Target, hydrogenase maturation factor HypA from Alphaproteobacteria: MHEITITCALMRVVNEEVLRRGGGKVSEITMTIGGLQGIEPRVLESSFNLLAEDTNMAGALLKINRRPVRVFCRDCEDERVADHRFRCGSCQGSDVSVLPSQGMTVDEIVVCA

Starting minibinder: MEERIRIYSFAVSEEDGLIFALYRSREDDRLYAIVMDKDDNVLLLSESSKDSVEIESSDGRLYRLQFDENGELEVEELDQ

Backbone model:
């Protein structure tokens, strides 16, 4: 249910901003989810496609990116991108500290007048 | 003609049978809060030029909504 809740909120937020601009048909939404968020992009996309029917977003493409997880690697003494097992992407070491991350962003909404 | 709209931040939380959404609009750099029920009815829309939005529920309880350090929605019930 987490992805359905996110989808409902996303659509409301998008619609509020589109209405602020005078309305229109949404053709594309690009968003980025946090690297550590337990959100399944395929489920989010499926929920969007279903709920967008009969709205000004019907047929719109939802593109979902996942933000890389950044760590401070003590062996490299620098910031690195972590791999999927939370190891340094450069040296594969596990002596890392997860850095704060930006959460979700809606990077672009494409509206056709 | 295409128009492109951007939102800086977006977060959602589910509390007490309600859905709280918070976002920052790129157009006016204001913070917007939306409270919805599970049936997608908008119960409250509020905005602030600050980094948090305060809202009052129908039973008089006060909440502060803001982004935490990881960009997640923080809903804090305020004491009186």

All structures and binding effects described here are computed predictions, and none has been measured.

## Round 1: Y8W, A11S, E69Q

Binder Y8 (loop) grazes target Q102, M104 and T105, binder A11 (strand 2) grazes M104, and binder E69 (loop) lies lightly against P100 and S101. What happens when all three change?

Result: Predicted affinity decreases sharply. W8 gains a backbone hydrogen bond to target Q102, while S11 and Q69 remain marginal. These contacts do not explain the loss, and the starting design remains the incumbent.

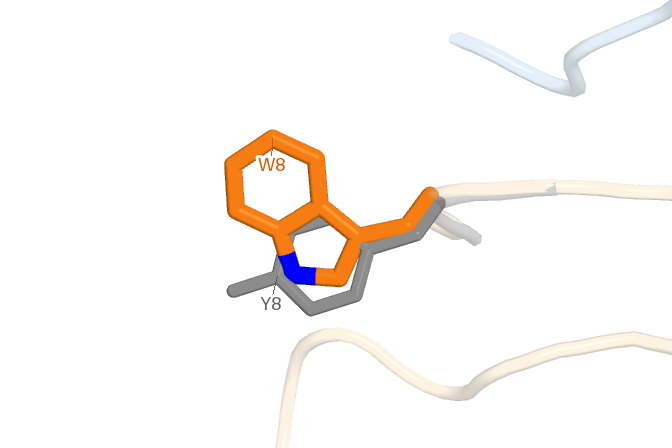
Y8W, with no target residue near enough to draw; close-ups show old side chains in gray, new ones in orange and target residues in blue. These views use one predicted model apiece and draw its polar contacts as dashes; a bond that most other predictions lack is treated as absent in the text.

## Round 2: R6Q, Y23I, N70L

Binder R6 (strand 1) skims target V106 to E108. Binder Y23 (strand 3) rests on target V13 and E17 and hydrogen-bonds to E17, while binder N70 (loop) bonds to the backbone of target S101 and G103. How does this trio of swaps fare?

Result: The variant is far less likely to bind, by the model. Q6 stays peripheral, I23 retains only target V13, and L70 loses the asparagine's bonds, although binder G71 picks up target S101. Removing hydrogen-bonding side chains plausibly contributes, but no swap is isolated.

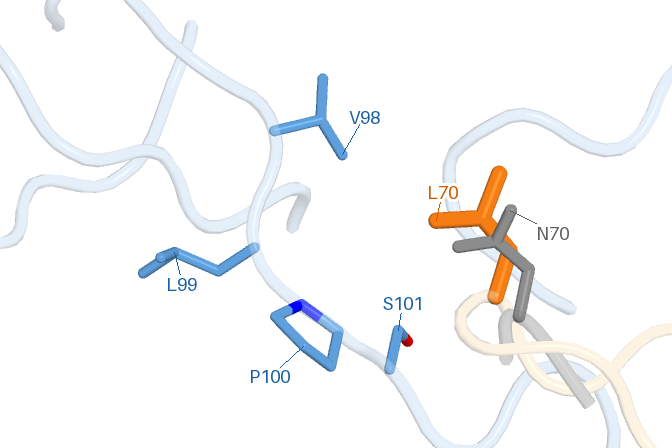
N70L beside target V98, L99, P100 and S101.

## Round 3: I5P, R6Y, Y32D

In strand 1, binder I5 nestles among target E17, V18, R21 and I109 and pairs its backbone with I109, while binder R6 makes only glancing contact. Binder Y32 (strand 4) leans on and hydrogen-bonds to target R20. What do these swaps do?

Result: Predicted affinity decreases. P5 and Y6 hardly reach the target, D32 has no lasting contact, and binder M1, E2 and E3 lose interactions. Proline lacks a backbone NH, so it probably disrupts the strand pairing, though the other swaps may share the cost.

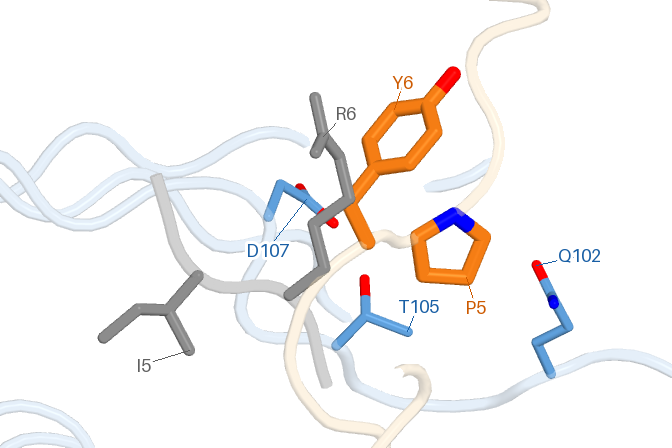
I5P and R6Y near target Q102, T105 and D107, with the binders superimposed.

## Round 4: S9Q, A21R, E27Q

Binder S9 (strand 2) brushes target Q102, M104 and T105, and binder A21 (strand 3) brushes target A9 and V13. Binder E27 (loop) forms a salt bridge with target R21. Which way does the prediction move?

Result: There is a large decrease in predicted affinity, and the binder cannot be placed reliably. Arginine may be too bulky where alanine faces the helix, and glutamine cannot form a salt bridge, but both explanations are tentative.

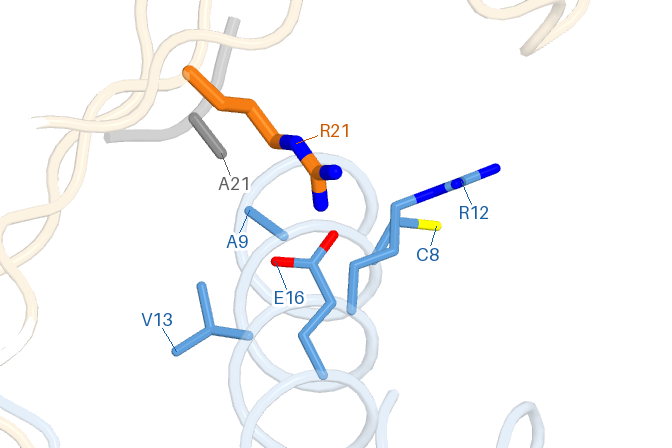
A21R with target C8, A9, R12, V13 and E16.

## Round 5: I5F, F10D

Binder I5 sits between the target's helix and strand. Binder F10 (strand 2) lies against target A9, L10, V13, M104 and V106 and pairs its backbone with M104. What follows from an aromatic ring at 5 and an acid at 10?

Result: By the model, binding becomes much less likely, with no dependable arrangement of the complex. Putting a charge into the hydrophobic patch around binder F10 is a likely cause, and F5 may also crowd its site.

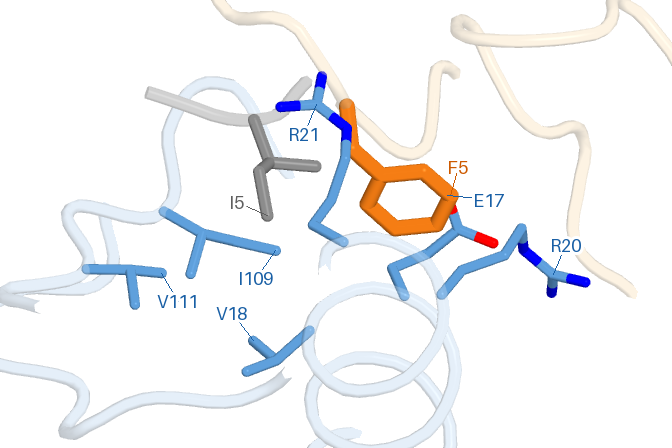
I5F, overlaid on the earlier pose, among target E17, V18, R20, R21, I109 and V111.

## Round 6: Y32R

Binder Y32 lies along target R20 and hydrogen-bonds to it. How does arginine compare?

Result: Predicted affinity increases, and Y32R enters the incumbent. R32 still lies along target R20 and adds a salt bridge to target E17. That attraction may outweigh the nearby like charge of R20.

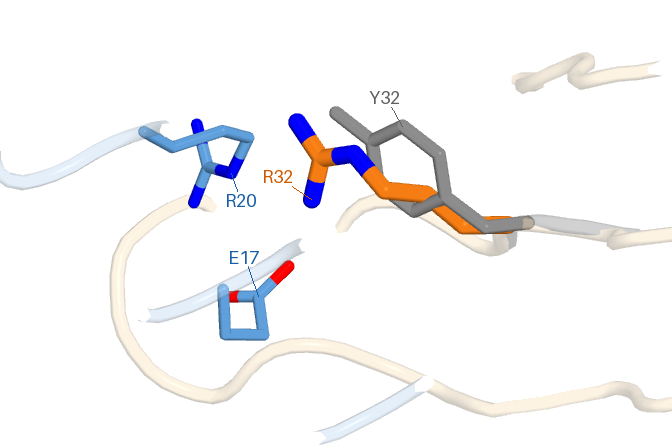
Y32R with target E17 and R20.

## Round 7: I7L

Binder I7 (strand 1) contacts target E17 and V106 and pairs its backbone with V106. Does moving the side chain's branch point matter?

Result: Predicted affinity is essentially unchanged, so I7 stays. L7 preserves those contacts and reaches target I109, while binder S25 loses its bond to target E17. The site seems to accept either aliphatic shape.

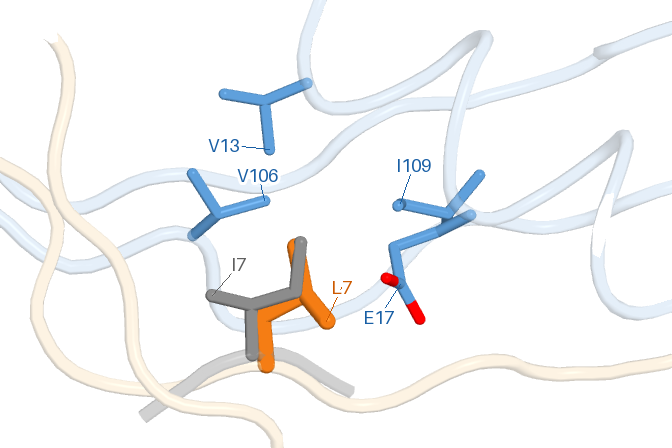
I7L with target V13, E17, V106 and I109.

## Round 8: I34F

Binder I34 (strand 4) presses against R12 and V13 on the target's helix. What does a larger hydrophobic side chain do?

Result: This variant is less likely to bind, by the model. F34 additionally reaches target A9, but binder L45 loses target E16. The ring may hinder the fit of neighboring residues, so added contact need not mean better packing.

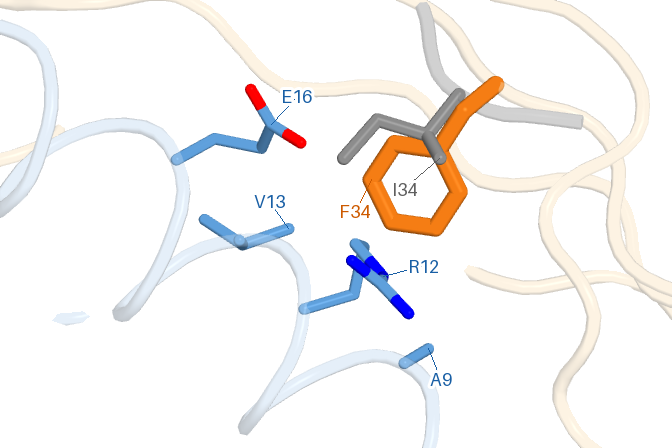
I34F with target A9, R12, V13 and E16.

## Round 9: Y8F, A21G

Binder Y8 lightly contacts target Q102, M104 and T105, as binder A21 does target A9 and V13. What is the effect of trimming a hydroxyl and a methyl?

Result: Predicted affinity decreases steeply. F8 remains peripheral, G21 has no steady contact, and binder N70 and E72 lose bonds to target S101 and Q37, respectively. Glycine may weaken the binder's sheet, though its effect cannot be separated from that of Y8F.

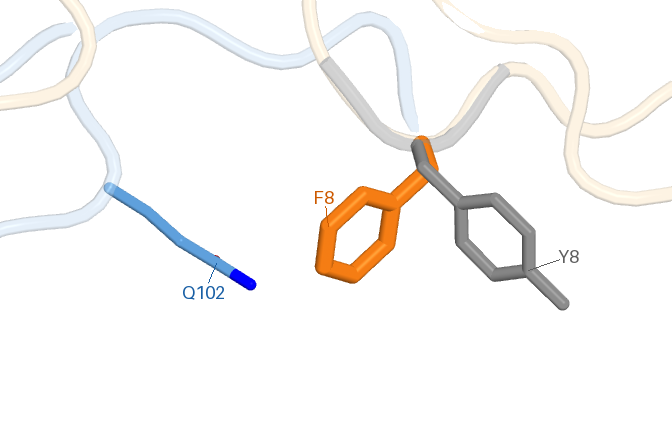
Y8F near target Q102.

## Round 10: E3F

Binder E3 (strand 1) pairs its backbone with target V111. What does phenylalanine change?

Result: The model finds binding about as likely as before, and the incumbent stands. F3 keeps the pairing and settles against target R21, V111 and A113. This extra packing brings no clear benefit alone.

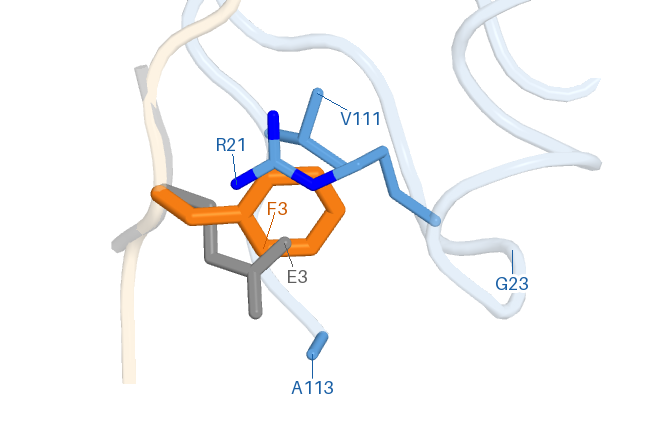
E3F with target R21, G23, V111 and A113.

## Round 11: M36L

Binder M36 (strand 4) rests against target A9 and R12. How does the shorter, branched leucine compare?

Result: Predicted affinity holds level, and M36 stays. L36 keeps target R12 but loses A9, and binder N70 loses its bond to target S101. Neither lost contact appears essential here.

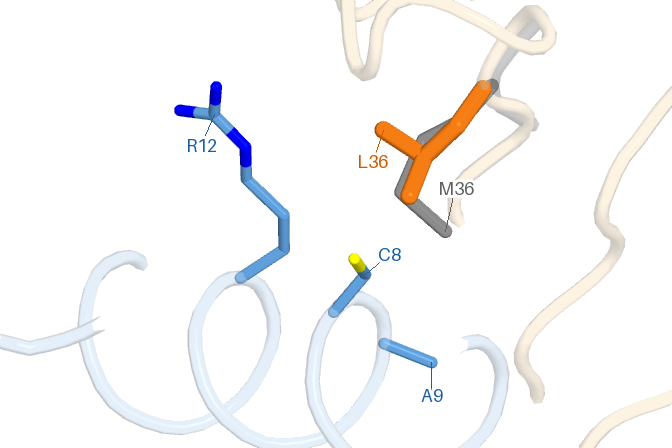
M36L with target C8, A9 and R12.

## Round 12: R6L, E72Q

In the incumbent, binder R6 forms a salt bridge with target E108, and binder E72 (strand 8) hydrogen-bonds to target Q37. What happens without these charges?

Result: Predicted affinity hardly moves, so neither swap is kept. L6 lies against target E108, and Q72 only skims target Q37 and G103. The original polar links may contribute little, perhaps because water competes for them.

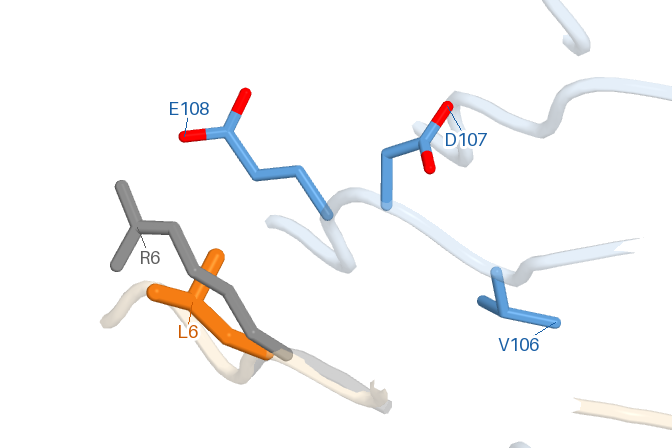
R6L with target V106, D107 and E108.

## Round 13: I19V, D40M, L45K

Binder I19 (strand 3) contacts target T5, and binder L45 (strand 5) contacts target E16. Binder D40 (loop) touches target C8 and bonds through its backbone to target R12. What do these swaps add up to?

Result: There is no clear change in predicted affinity, and the incumbent remains. V19 keeps target T5, M40 adds target A9, and K45 forms a salt bridge with target E16. Binder R32 loses its bridge to target E17, so gains and losses may cancel.

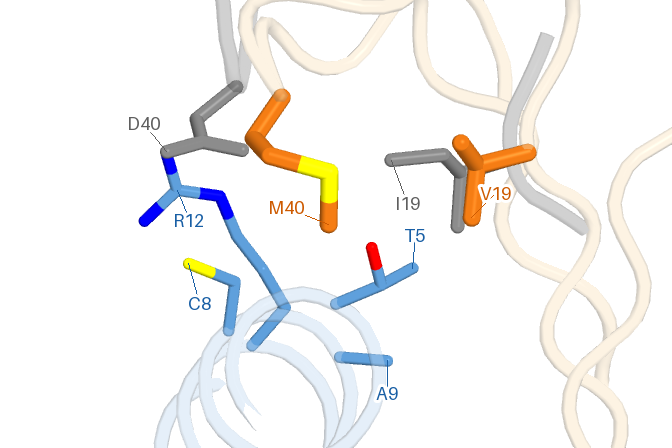
D40M and I19V with target T5, C8, A9 and R12.

## Round 14: E3F, I19T, D40F

Binder E3 pairs with target V111, binder I19 touches target T5, and binder D40 meets target C8 and R12. How do two aromatic rings and a threonine fare?

Result: The design is more likely to bind, by the model, and all three swaps join the incumbent. F3 contacts target R21, V111 and A113. F40 covers target T5 and C8 and keeps the backbone bond to R12, while T19 recedes from T5. Since E3F alone was neutral, the gain probably involves the other swaps or the combination, perhaps through the ring's packing at 40.

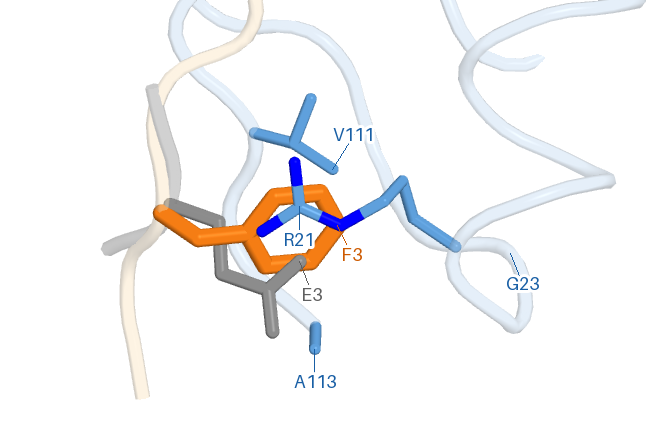
E3F alongside target R21, G23, V111 and A113.

## Round 15: Y8P, S25L

Binder Y8 now makes a backbone hydrogen bond to target Q102, and binder S25 (loop) just reaches target E17. What comes of proline and leucine in these loops?

Result: Predicted affinity increases, and both swaps are carried forward. P8 keeps the backbone bond and L25 rests against target E17, although binder D28 and R32 lose interactions with target R20. Proline may stiffen its loop and leucine may improve packing, but their contributions are not separated.

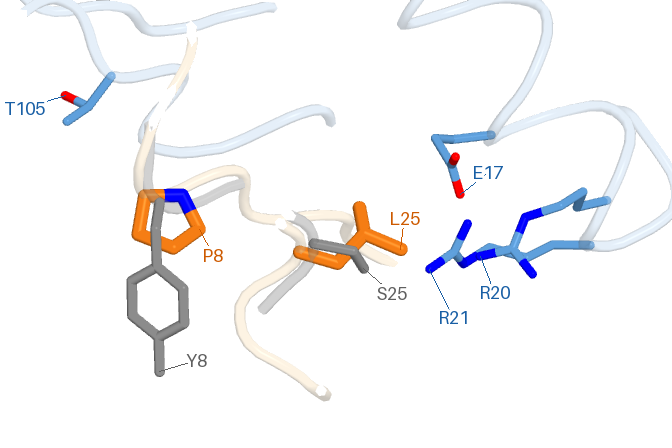
Y8P and S25L with target E17, R20, R21 and T105.

## Round 16: I34D

Binder I34 still lies against target R12 and V13. How does an acid fare at this position?

Result: A large decrease in predicted affinity follows, so I34 stays. D34 loses both packing contacts and sits close to the like charge of target E16. Repulsion and lost hydrophobic contact probably combine. Together with I34F, this suggests a preference for a medium-sized aliphatic residue.

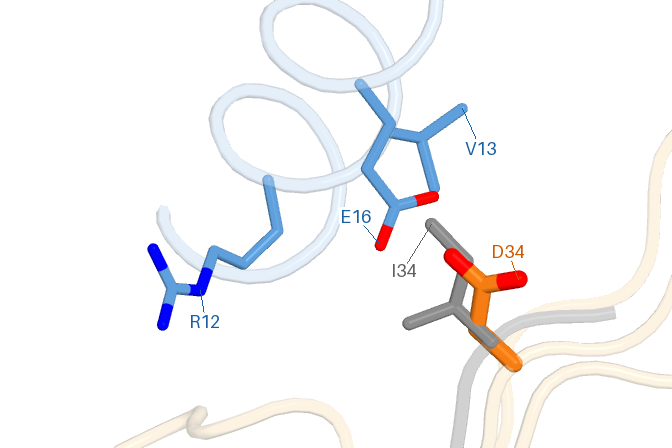
I34D with target R12, V13 and E16.

## Round 17: V42I

Binder V42 (loop) touches target R12. What does an extra carbon do?

Result: By the model, the variant is about equally likely to bind, and V42 is retained. I42 reaches target E16 as well as R12, suggesting spare room but little reward for filling it.

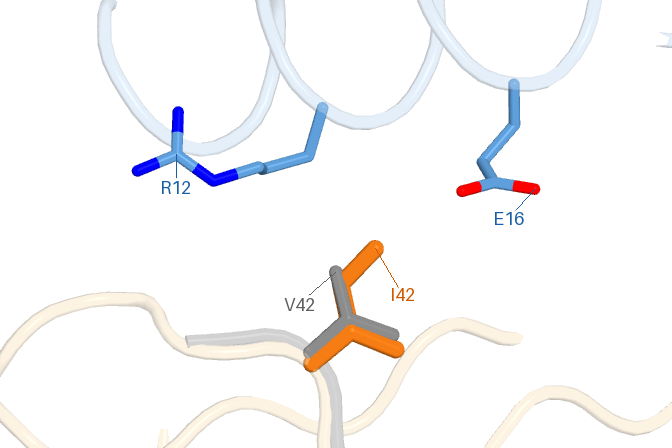
V42I with target R12 and E16.

## Round 18: E2V

Binder E2 (strand 1) lies against target V110. How does valine compare?

Result: Predicted affinity stays about the same, leaving the incumbent in place. V2 only brushes target V110, V111 and C112, so this side chain near the binder's terminus seems to matter little.

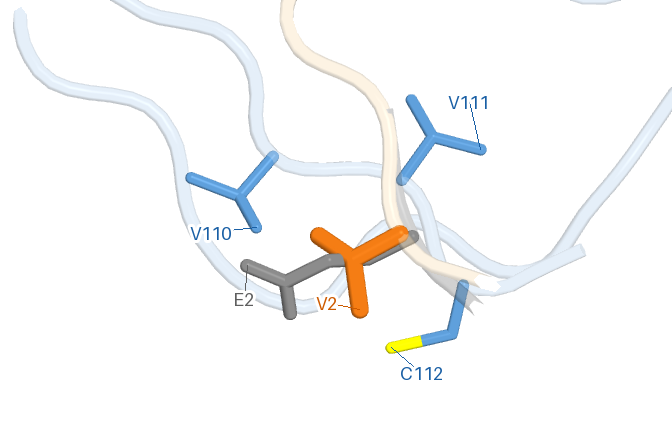
E2V with target V110, V111 and C112.

## What the predictions favor

The best design carries E3F, Y8P, I19T, S25L, Y32R and D40F. Its modelled interface is confident, and its predicted affinity is far higher than that of the start.

Final sequence: MEFRIRIPSFAVSEEDGLTFALYRLREDDRLRAIVMDKDFNVLLLSESSKDSVEIESSDGRLYRLQFDENGELEVEELDQ

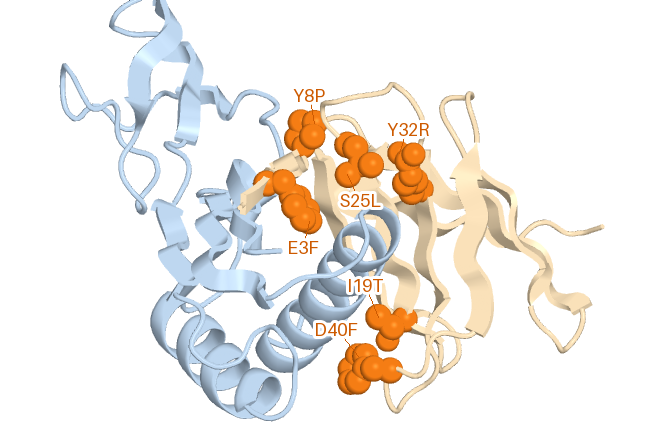
The whole final complex, with the target pale blue, the binder pale orange and side chains that differ from the start as orange spheres.

The predictions favor a binder that pairs with the target's strand while covering the adjacent helix. Binder M1, F3, I5, I7 and F10 make backbone bonds to target A113, V111, I109, V106 and M104, respectively. Hydrophobic I5 and F10 also bridge strand and helix, and are best preserved, although their replacements were tested only in combination. Position 7 accepts isoleucine or leucine.

Against the helix, the clearest preference is a medium-sized aliphatic residue at binder 34, over target R12 and V13. Arginine is favored over tyrosine at binder 32, though its salt bridge to target E17 is absent from the final model and may not be the whole explanation. Binder F3, T19 and F40 are favored as a set, as are P8 and L25. Keeping binder A21 and the hydrogen-bonding Y23 and N70 is prudent, again on evidence from combined swaps. Binder positions 2, 36 and 42 tolerate the modest swaps tried, as do 6 and 72 when changed to leucine and glutamine.

The predictions argue against an acid or an aromatic ring at binder 34. Less directly, they warn against proline within the paired strand, charge in the hydrophobic patch around binder 10, and arginine or glycine at binder 21.